Target, a putative phage transglycosylase from Clostridium (possibly a single domain of it): MVSCNKCNKDFEIQIKTKYYYGIEVQYFICPHCNEKYTYAVIDDYIREKRKELNNIKEKIKQCTKEKQVNKLINEQRKIIRNMKQYSDDYVKRLELGTQ

Starting binder, a nanobody (VHH) of 126 residues: EVQLVESGGGLVQAGDSLRLSCTASGRTLLIYDTAWFRQAPGKEREFVSVINRLLGTTDYADSVRGRFSISADSAKNTVYLQMNSLKPEDTAVYYCAVSDEVLLGPLSLAELYSHWGQGTQVTVSS

Structure prediction before any mutation:
């Protein structure tokens, strides 16, 4: 349950997806005023980083040394931080480009 | 596989505090986002709070912001929900949930979480 920033009415989010040449744009629409809210962009960069995180996860499962596990966890933190920033920046560029 | 157990619920008076715990079994170092949801009788499940275990970033539903605090203990595979200044409208079954993927979108969507606990009852009397 969220409140629409434009009309201030409450609604339940229903995720919608639109695809452009390997780019997945995830958004939802306020059912009261039809305002569109884009919240994530998933492209080849994001998909590759998700694969990289899964590979690190598998290495951690096989690792018995604490120092090596901590190094792998720190690598994951860096990747996750960069992915979140990248997606947020991309969403902002899409919003500006449509105005 | 990840299994989640909530604890710490109970019957309290308005204005009291409670601390809920969500303990995961298995190799939980790999869980990214852990959230609390709640469901009152006859109502839909609603988002309460979320923490990213690796980054430490948090978010809250507006109805609990300033009263509830989420935290994680990296050594104990446990996420806590500290609930202060409890109100009768906080009465619900509280569930913890985790994601098996890094979440980029609205973390308040229950559909994004793949593993759920069985819940713990919180009852706040006036």
């Amino acid at each position: 349950m969220v409140s629409c920033n434009k009309c201030n009415k409450d609604f339940e989010i229903q995720i919608k997806t639109k695809y452009y040449y390997g780019i997945e744009v995830q958004y939802f629409i306020c059912p009261h005023c039809n305002e569109k809210y884009t919240y994530a962009v998933i492209d080849d960069y994001i998909r590759e980083k998700r694969k990289e995180l899964n590979n690190i996860k598998e290495k951690i499962k096989q690792c018995t040394k604490e120092k090596q596990v901590n190094k792998l966890i720190n690598e994951q933190r860096k990747i996750i931080r960069n992915m979140k920033q990248y997606s947020d920046d991309y969403v902002k560029r899409l919003e500006l480009g449509t105005q | 596989e990840v299994q989640l157990v909530e604890s710490g619920g109970g019957l309290v008076q308005a204005g009291d505090s409670l601390r809920l715990s969500c303990t995961a079994s298995g190799r939980t170092l790999l869980i990214y986002d852990t959230a609390w949801f709640r469901q009152a009788p006859g109502k839909e499940r609603e988002f309460v709070s979320v923490i990213n275990r690796l980054l430490g970033t948090t978010d809250y539903a507006d109805s609990v912001r300033g009263r509830f605090s989420i935290s994680a203990d990296s050594a104990k595979n446990t996420v806590y929900l500290q609930m202060n200044s409890l109100k009768p409208e906080d009465t619900a079954v509280y569930y913890c949930a985790v994601s098996d993927e890094v979440l980029l979108g609205p973390l308040s969507l229950a559909e994004l979480y793949s593993h759920w606990g069985q819940g713990t009852q919180v009852t706040v009397s006036s």

The site on the target includes a helical surface running from I46 to D88, strand residues V2 and Y39 to I42, and loop residues M1 and E12 to I15. Each chain is numbered sequentially, with no antibody numbering scheme, and every substitution is in the binder. All structures and binding effects here are predictions from modelled interfaces, not measurements.

## Candidate 1

What happens when CDR3 of the starting design receives L112I?

The candidate ranks higher and becomes the best design so far. The start has no reliable placement on the target, whereas this candidate settles with I112 against the target's Y39. Isoleucine is as hydrophobic as leucine but branches nearer the backbone, a shape that may sit better beside that ring.

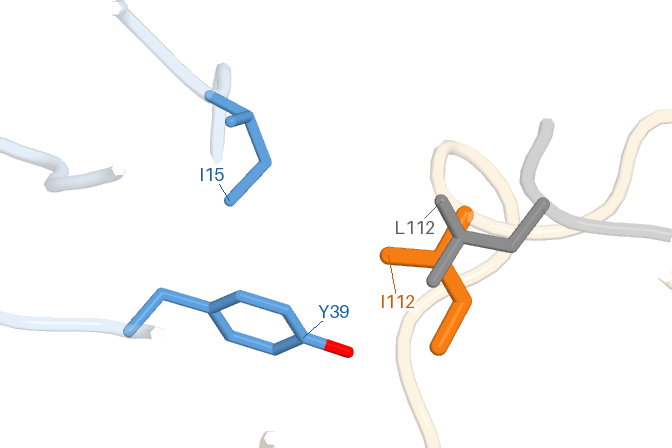
L112I near the target's I15 and Y39, with the old side chain gray, the new one orange and target residues blue. Dashes in these pictures mark polar contacts in a single prediction; the text counts only contacts that most of the models share.

## Candidate 2

How does L54Y, in CDR2, compare?

It ranks about level and is not kept. L54 rests against the target's Q76 and makes a backbone hydrogen bond with R77. Tyrosine preserves both and extends the packing to the target's I73, R77 and I80. However, the binder's V102 loses its backbone hydrogen bond with the target's R50, which may offset the wider contact.

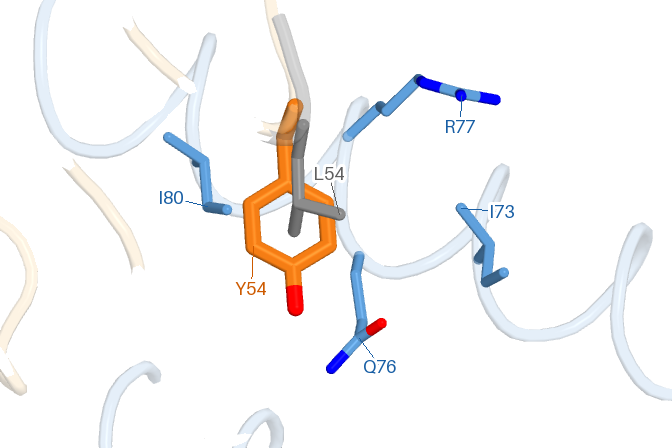
L54Y with the target's I73, Q76, R77 and I80.

## Candidate 3

What comes of pairing Y32R in CDR1 with I112V in CDR3?

The pair comes out far behind in the prediction and is dropped. Y32 lies against the target's I80 and I112 against its Y39, but the variant finds no dependable pose. Arginine brings positive charge to a surface rich in lysine and arginine, while valine shortens a hydrophobic contact. Either could be responsible.

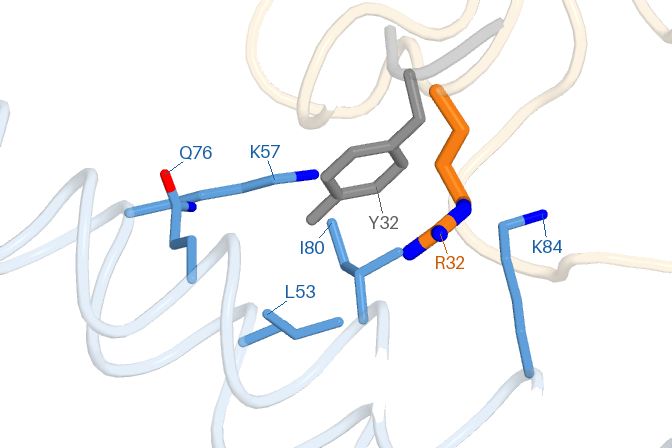
Y32R laid onto the earlier design's pose, with the target's L53, K57, Q76, I80 and K84.

## Candidate 4

How do L54Q in CDR2 and G105M in CDR3 fare together?

They rank far lower and are discarded. Before the change, L54 meets the target's Q76 and R77, and G105 just grazes its Y39. Afterward, the binder's position is uncertain. One substitution adds polarity and the other adds a long side chain where there was none, and this candidate cannot separate their effects.

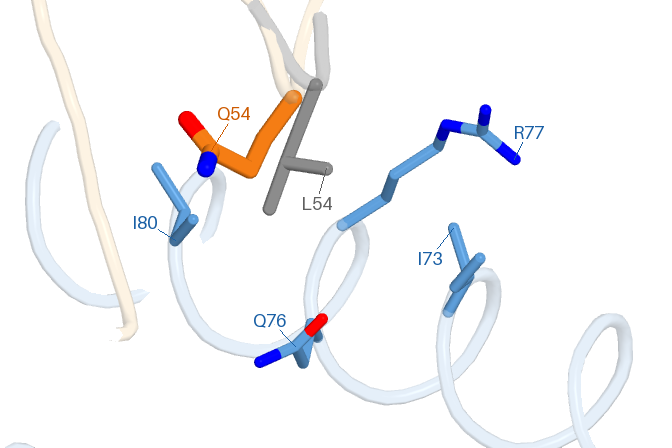
L54Q laid onto the earlier design's pose, with the target's I73, Q76, R77 and I80.

## Candidate 5

What does Y32I do in CDR1?

It is computed to be strongly unfavorable, so Y32 stays. The tyrosine's contact with the target's I80 gives way to an unresolved pose. Since isoleucine is also hydrophobic, that property alone seems insufficient. The position may need tyrosine's flat ring, reach or hydroxyl group.

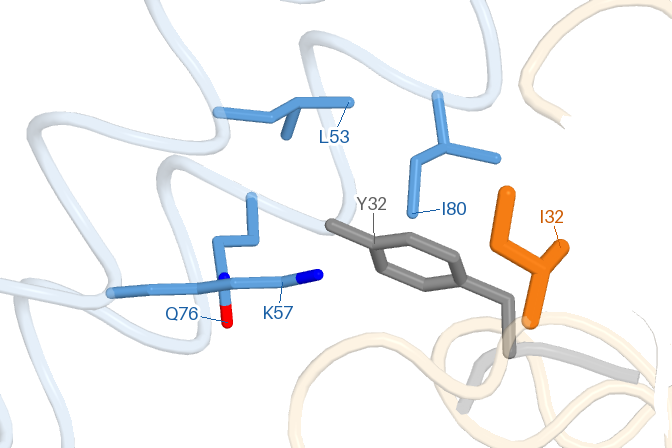
Y32I laid onto the earlier design's pose, with the target's L53, K57, Q76 and I80.

## Candidate 6

Where does I112W, in CDR3, rank?

It ranks lower, and I112 remains. Isoleucine packs against the target's Y39, but with tryptophan the binder has no convincing placement. Neither leucine nor this large aromatic residue yields a settled pose, suggesting that the position is sensitive to shape.

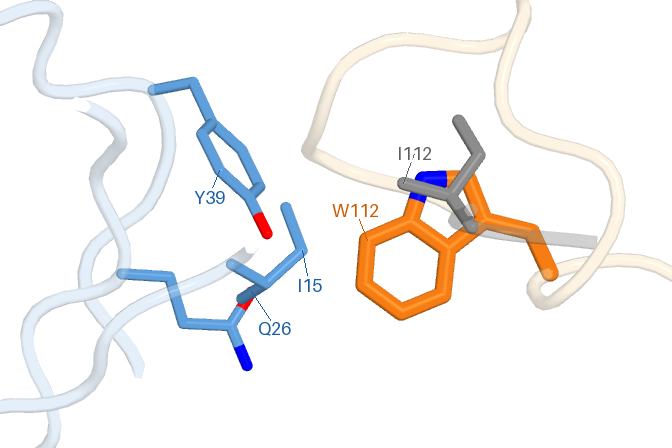
I112W with the target's I15, Q26 and Y39.

## Candidate 7

What is the effect of G105Y in CDR3?

The candidate falls far behind in the prediction and is set aside. Glycine only brushes the target's Y39, and tyrosine leaves the pose undefined. There may be no room for a large side chain, or the loop may need glycine's backbone freedom. Either reading also fits the earlier candidate containing G105M.

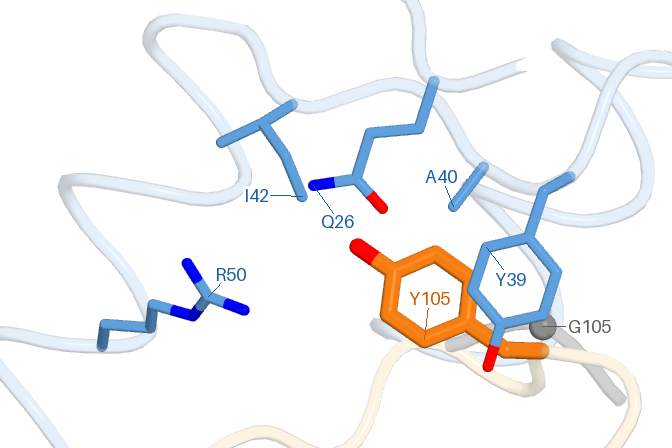
G105Y laid onto the earlier design's pose, with the target's Q26, Y39, A40, I42 and R50.

## Candidate 8

What follows from L104N and L109N, both in CDR3?

The result is a much lower rank, and neither is kept. L104 nestles against the target's I46, M83, K84 and S87, while L109 covers its I13 and Y39. With the asparagines, no reliable pose emerges. Polar amides probably suit these largely hydrophobic patches poorly, though the share of each substitution is unknown.

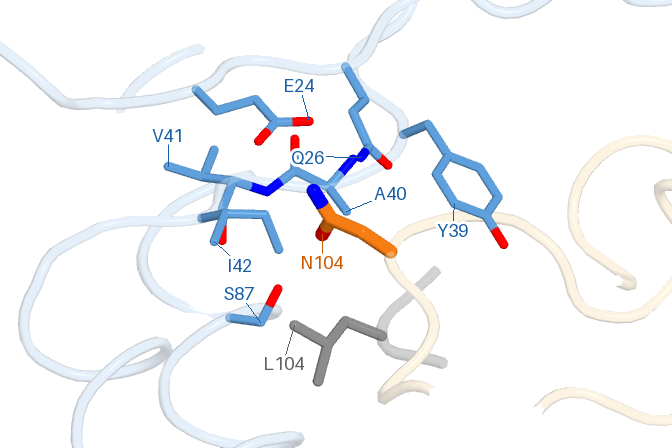
L104N laid onto the earlier design's pose, with the target's E24, Q26, Y39, A40, V41, I42 and S87.

## Candidate 9

How does the design respond to P106M in CDR3?

It comes out far behind in the prediction, so proline stays. P106 both leans on the target's Y39 and forms a backbone hydrogen bond with it, while the methionine variant cannot be placed with confidence. Proline's ring restricts the backbone and may hold the loop in the shape these contacts require.

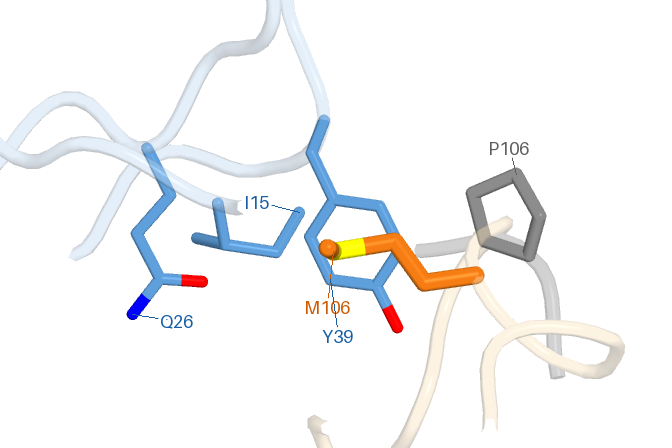
P106M laid onto the earlier design's pose, with the target's I15, Q26 and Y39.

## Candidate 10

What about L29Y in CDR1 with E101A in CDR3?

This combination is computed to be highly unfavorable and is dropped. L29 has no consistent target contact, but E101 lies against the target's R50 and forms a salt bridge with it. The variant has no settled pose. Removing that charge pair is a plausible cause, although the added bulk at 29 could contribute.

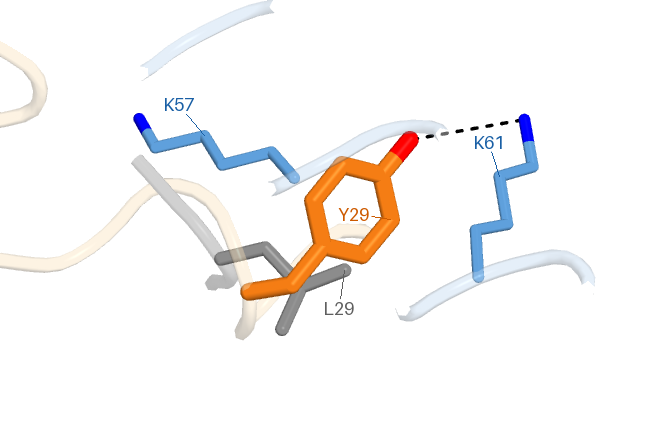
L29Y with the target's K57 and K61.

## Candidate 11

How does Y32R in CDR1 fare alongside L55G in CDR2?

The candidate ranks far lower and goes no further. Y32 touches the target's I80, and L55 spreads across its R77, I80, R81 and K84. With both replaced, the pose is uncertain. Glycine removes a side chain suited to the long carbon stems of arginine and lysine, but Y32R could also explain the result.

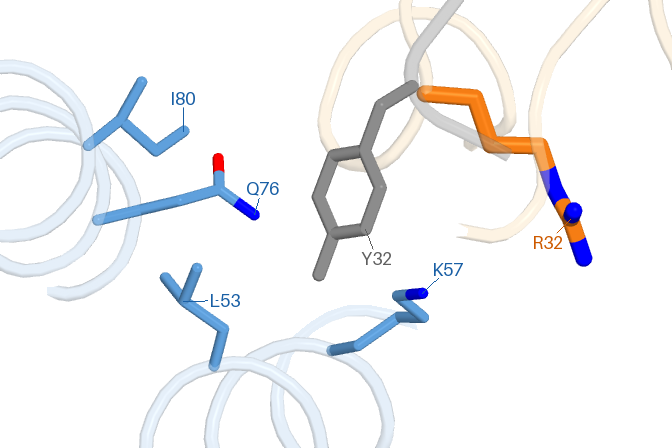
Y32R with the target's L53, K57, Q76 and I80.

## Candidate 12

What happens when L54Y in CDR2 is combined with L103V in CDR3?

The pair comes out ahead in the prediction, and both substitutions carry forward. Y54 again broadens the packing from the target's Q76 to I73, R77 and I80. V103 retains leucine's backbone hydrogen bond with the target's K84. The binder's L29 now reaches the target's I60, and L109 its I15, while V102 loses its bond to the target's R50 and I112 its contact with Y39. Because L54Y alone is neutral, the gain seems to need L103V, by itself or in combination.

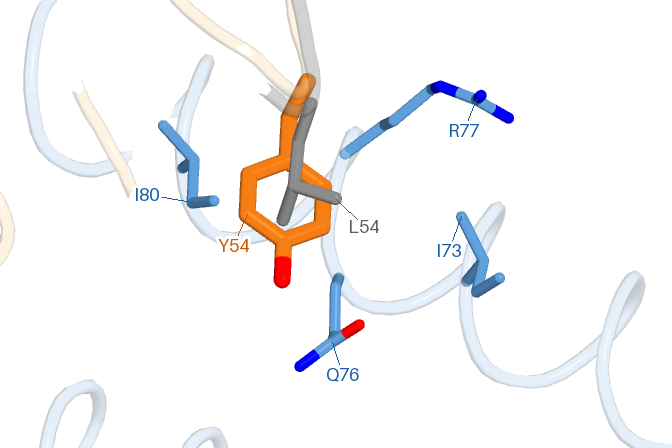
L54Y with the target's I73, Q76, R77 and I80.

## Candidate 13

What does L107G do in CDR3?

It is computed to be favorable and joins the best design so far. Neither residue at 107 contacts the target consistently, so the effect is probably indirect. Glycine may let the loop settle differently: the binder's V102 now packs against the target's K84, and I112 returns to its Y39.

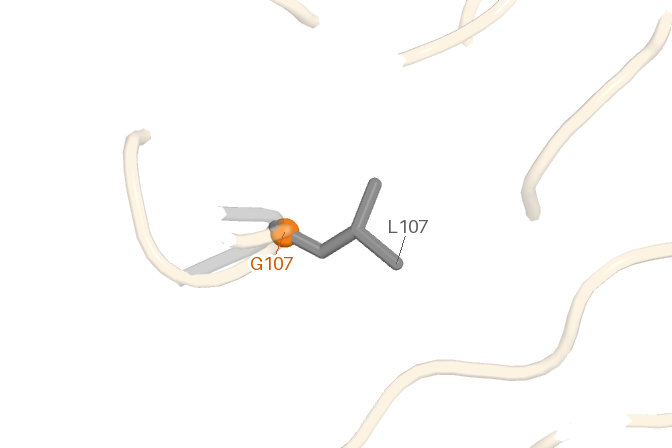
L107G, with no target residue close enough to be drawn.

## Candidate 14

How does L104E, in CDR3, compare?

It ranks much lower, and L104 is retained. Leucine sits against the target's I46, M83 and S87, whereas glutamate leaves the binder without a clear pose. Although the target's helices carry many positive charges, this patch is largely nonpolar, and burying a carboxylate there is likely to be costly.

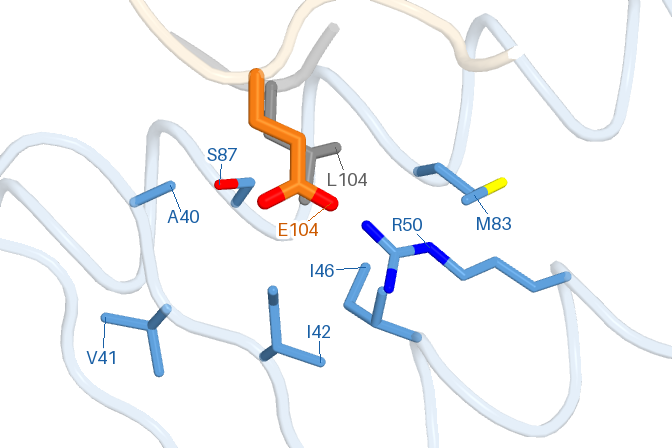
L104E laid onto the earlier design's pose, with the target's A40, V41, I42, I46, R50, M83 and S87.

## Candidate 15

What is the outcome of S108L in CDR3?

The substitution is computed to be very unfavorable and is not adopted. Serine makes only glancing contact with the target's V2, yet leucine leaves the pose unresolved. So slight a contact does not explain the result, though a small polar residue may suit the loop's shape.

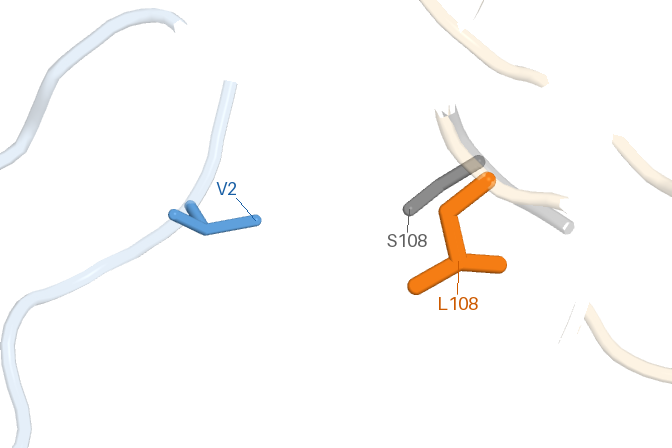
S108L laid onto the earlier design's pose, with the target's V2.

## Candidate 16

Where do R27Q in CDR1 and L109A in CDR3 leave the design?

It ranks higher, and both are kept. R27 sits near the target's K61, positive beside positive, while neutral Q27 makes no steady contact. A109 keeps leucine's packing on the target's I13 and Y39 but gives up I15, which the binder's E111 now packs against. Y54 also gains a hydrogen bond with the target's Q76. Less repulsion, repacking around the smaller alanine, or both could account for the gain.

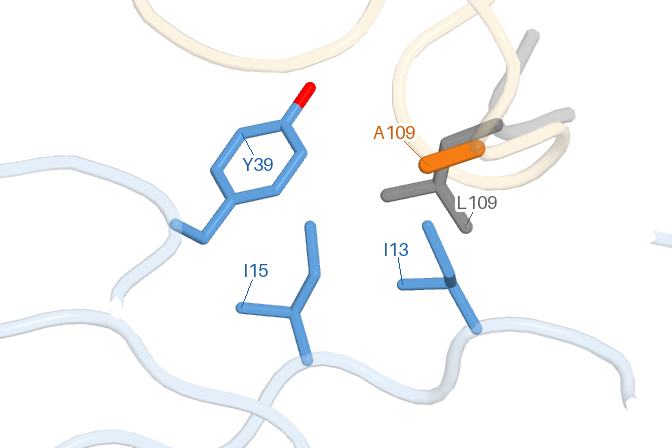
L109A with the target's I13, I15 and Y39.

## Candidate 17

How does L104V fare in CDR3?

It lands far behind in the prediction, so leucine stays. Valine still meets the target's I46, M83 and S87 and adds a backbone hydrogen bond with S87. The binder's V102 even regains its bond to the target's R50, and A109 reaches its I15. These contacts do not explain the drop. Together with the glutamate result, it suggests that the patch needs leucine's length and shape as well as its hydrophobicity.

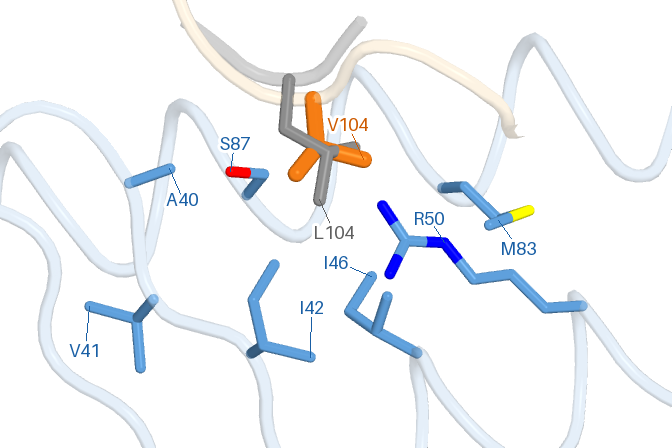
L104V with the target's A40, V41, I42, I46, R50, M83 and S87.

## Candidate 18

What does Y54Q do in CDR2?

The rank is essentially unchanged, and Y54 remains. Glutamine keeps the packing on the target's Q76 and I80 and the backbone hydrogen bond with R77. It gives up packing on I73 and R77 and the hydrogen bond with Q76, while the binder's Y32 stops packing on the target's K57. Position 54 appears tolerant, perhaps because its backbone bond survives with leucine, tyrosine or glutamine. This points toward G105M as the problem in candidate 4, although the background differs.

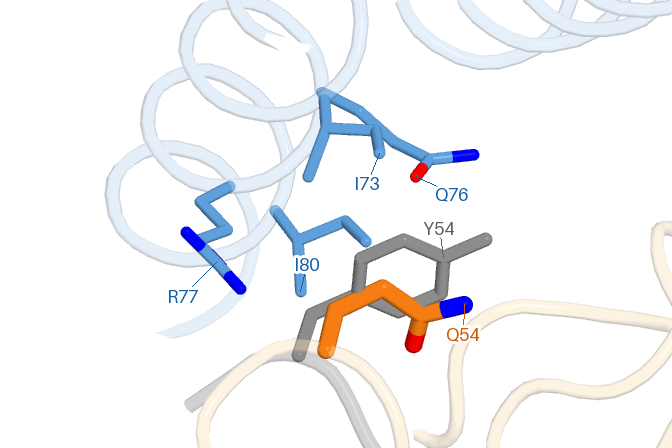
Y54Q with the target's I73, Q76, R77 and I80.

## Candidate 19

What results from P106G and A109L, both in CDR3?

The candidate ranks far lower and is not kept. G106 scarcely meets the target's Y39, losing proline's packing and backbone hydrogen bond. L109 adds the target's I15 to the I13 and Y39 contacts, but the binder's E111 loses its packing and hydrogen bond with I15, and Y32 loses its hydrogen bond with the target's K57. Given the P106M result, removing proline is a likely cause, though leucine may also displace E111.

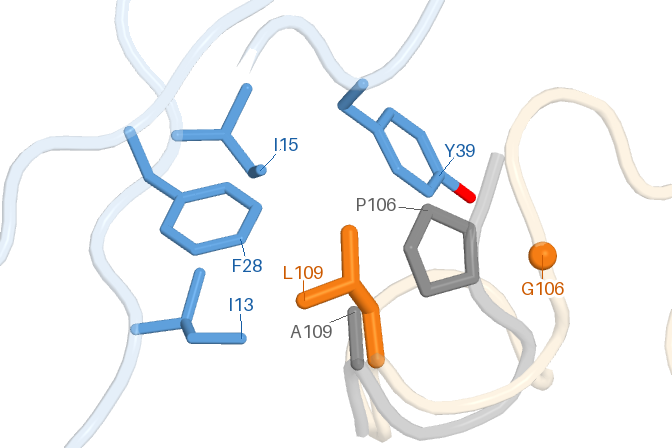
A109L and P106G with the target's I13, I15, F28 and Y39.

## The overall best design

Candidate 16 is the best overall, carrying R27Q, L54Y, L103V, L107G, L109A and L112I. It ranks far above the start and has a confidently predicted interface.

Its sequence is: EVQLVESGGGLVQAGDSLRLSCTASGQTLLIYDTAWFRQAPGKEREFVSVINRYLGTTDYADSVRGRFSISADSAKNTVYLQMNSLKPEDTAVYYCAVSDEVVLGPGSAAEIYSHWGQGTQVTVSS

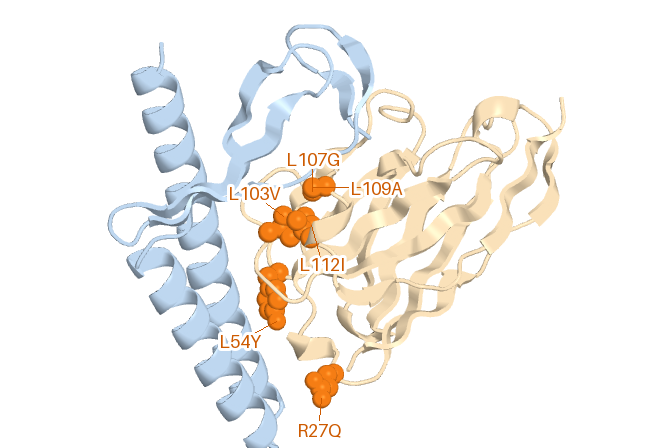
The final complex, with the target pale blue, the binder pale orange and side chains that differ from the start as orange spheres.

## What this target wants from a binder

On the target's helices, the predictions favor leucine at binder position 104, against I46, M83 and S87, and tyrosine at 32, packing on L53, K57 and I80 and hydrogen bonding to K57. The modelled interface also uses hydrophobic L29, L55 and V102, an acidic E101 paired with the target's R50, and a backbone bond from V103 to the target's K84, though their individual contributions are not isolated. Position 54 accepts varied side chains.

Around the target's Y39, the predictions favor proline at binder position 106 and isoleucine at 112, with glycine at 105 and 107 and serine at 108 probably shaping the loop. Alanine at 109, beside E111 bonded to the backbone of the target's I15, and neutral glutamine at 27 are favored as a pair.

The predictions argue against charge or a shorter side chain at 104, replacing Y32 or P106, and adding bulk at 105, 108 or 112. More tentatively, they discourage removing E101's charge or placing positive residues near the target's basic helices. Extra contacts alone do not ensure better predicted binding.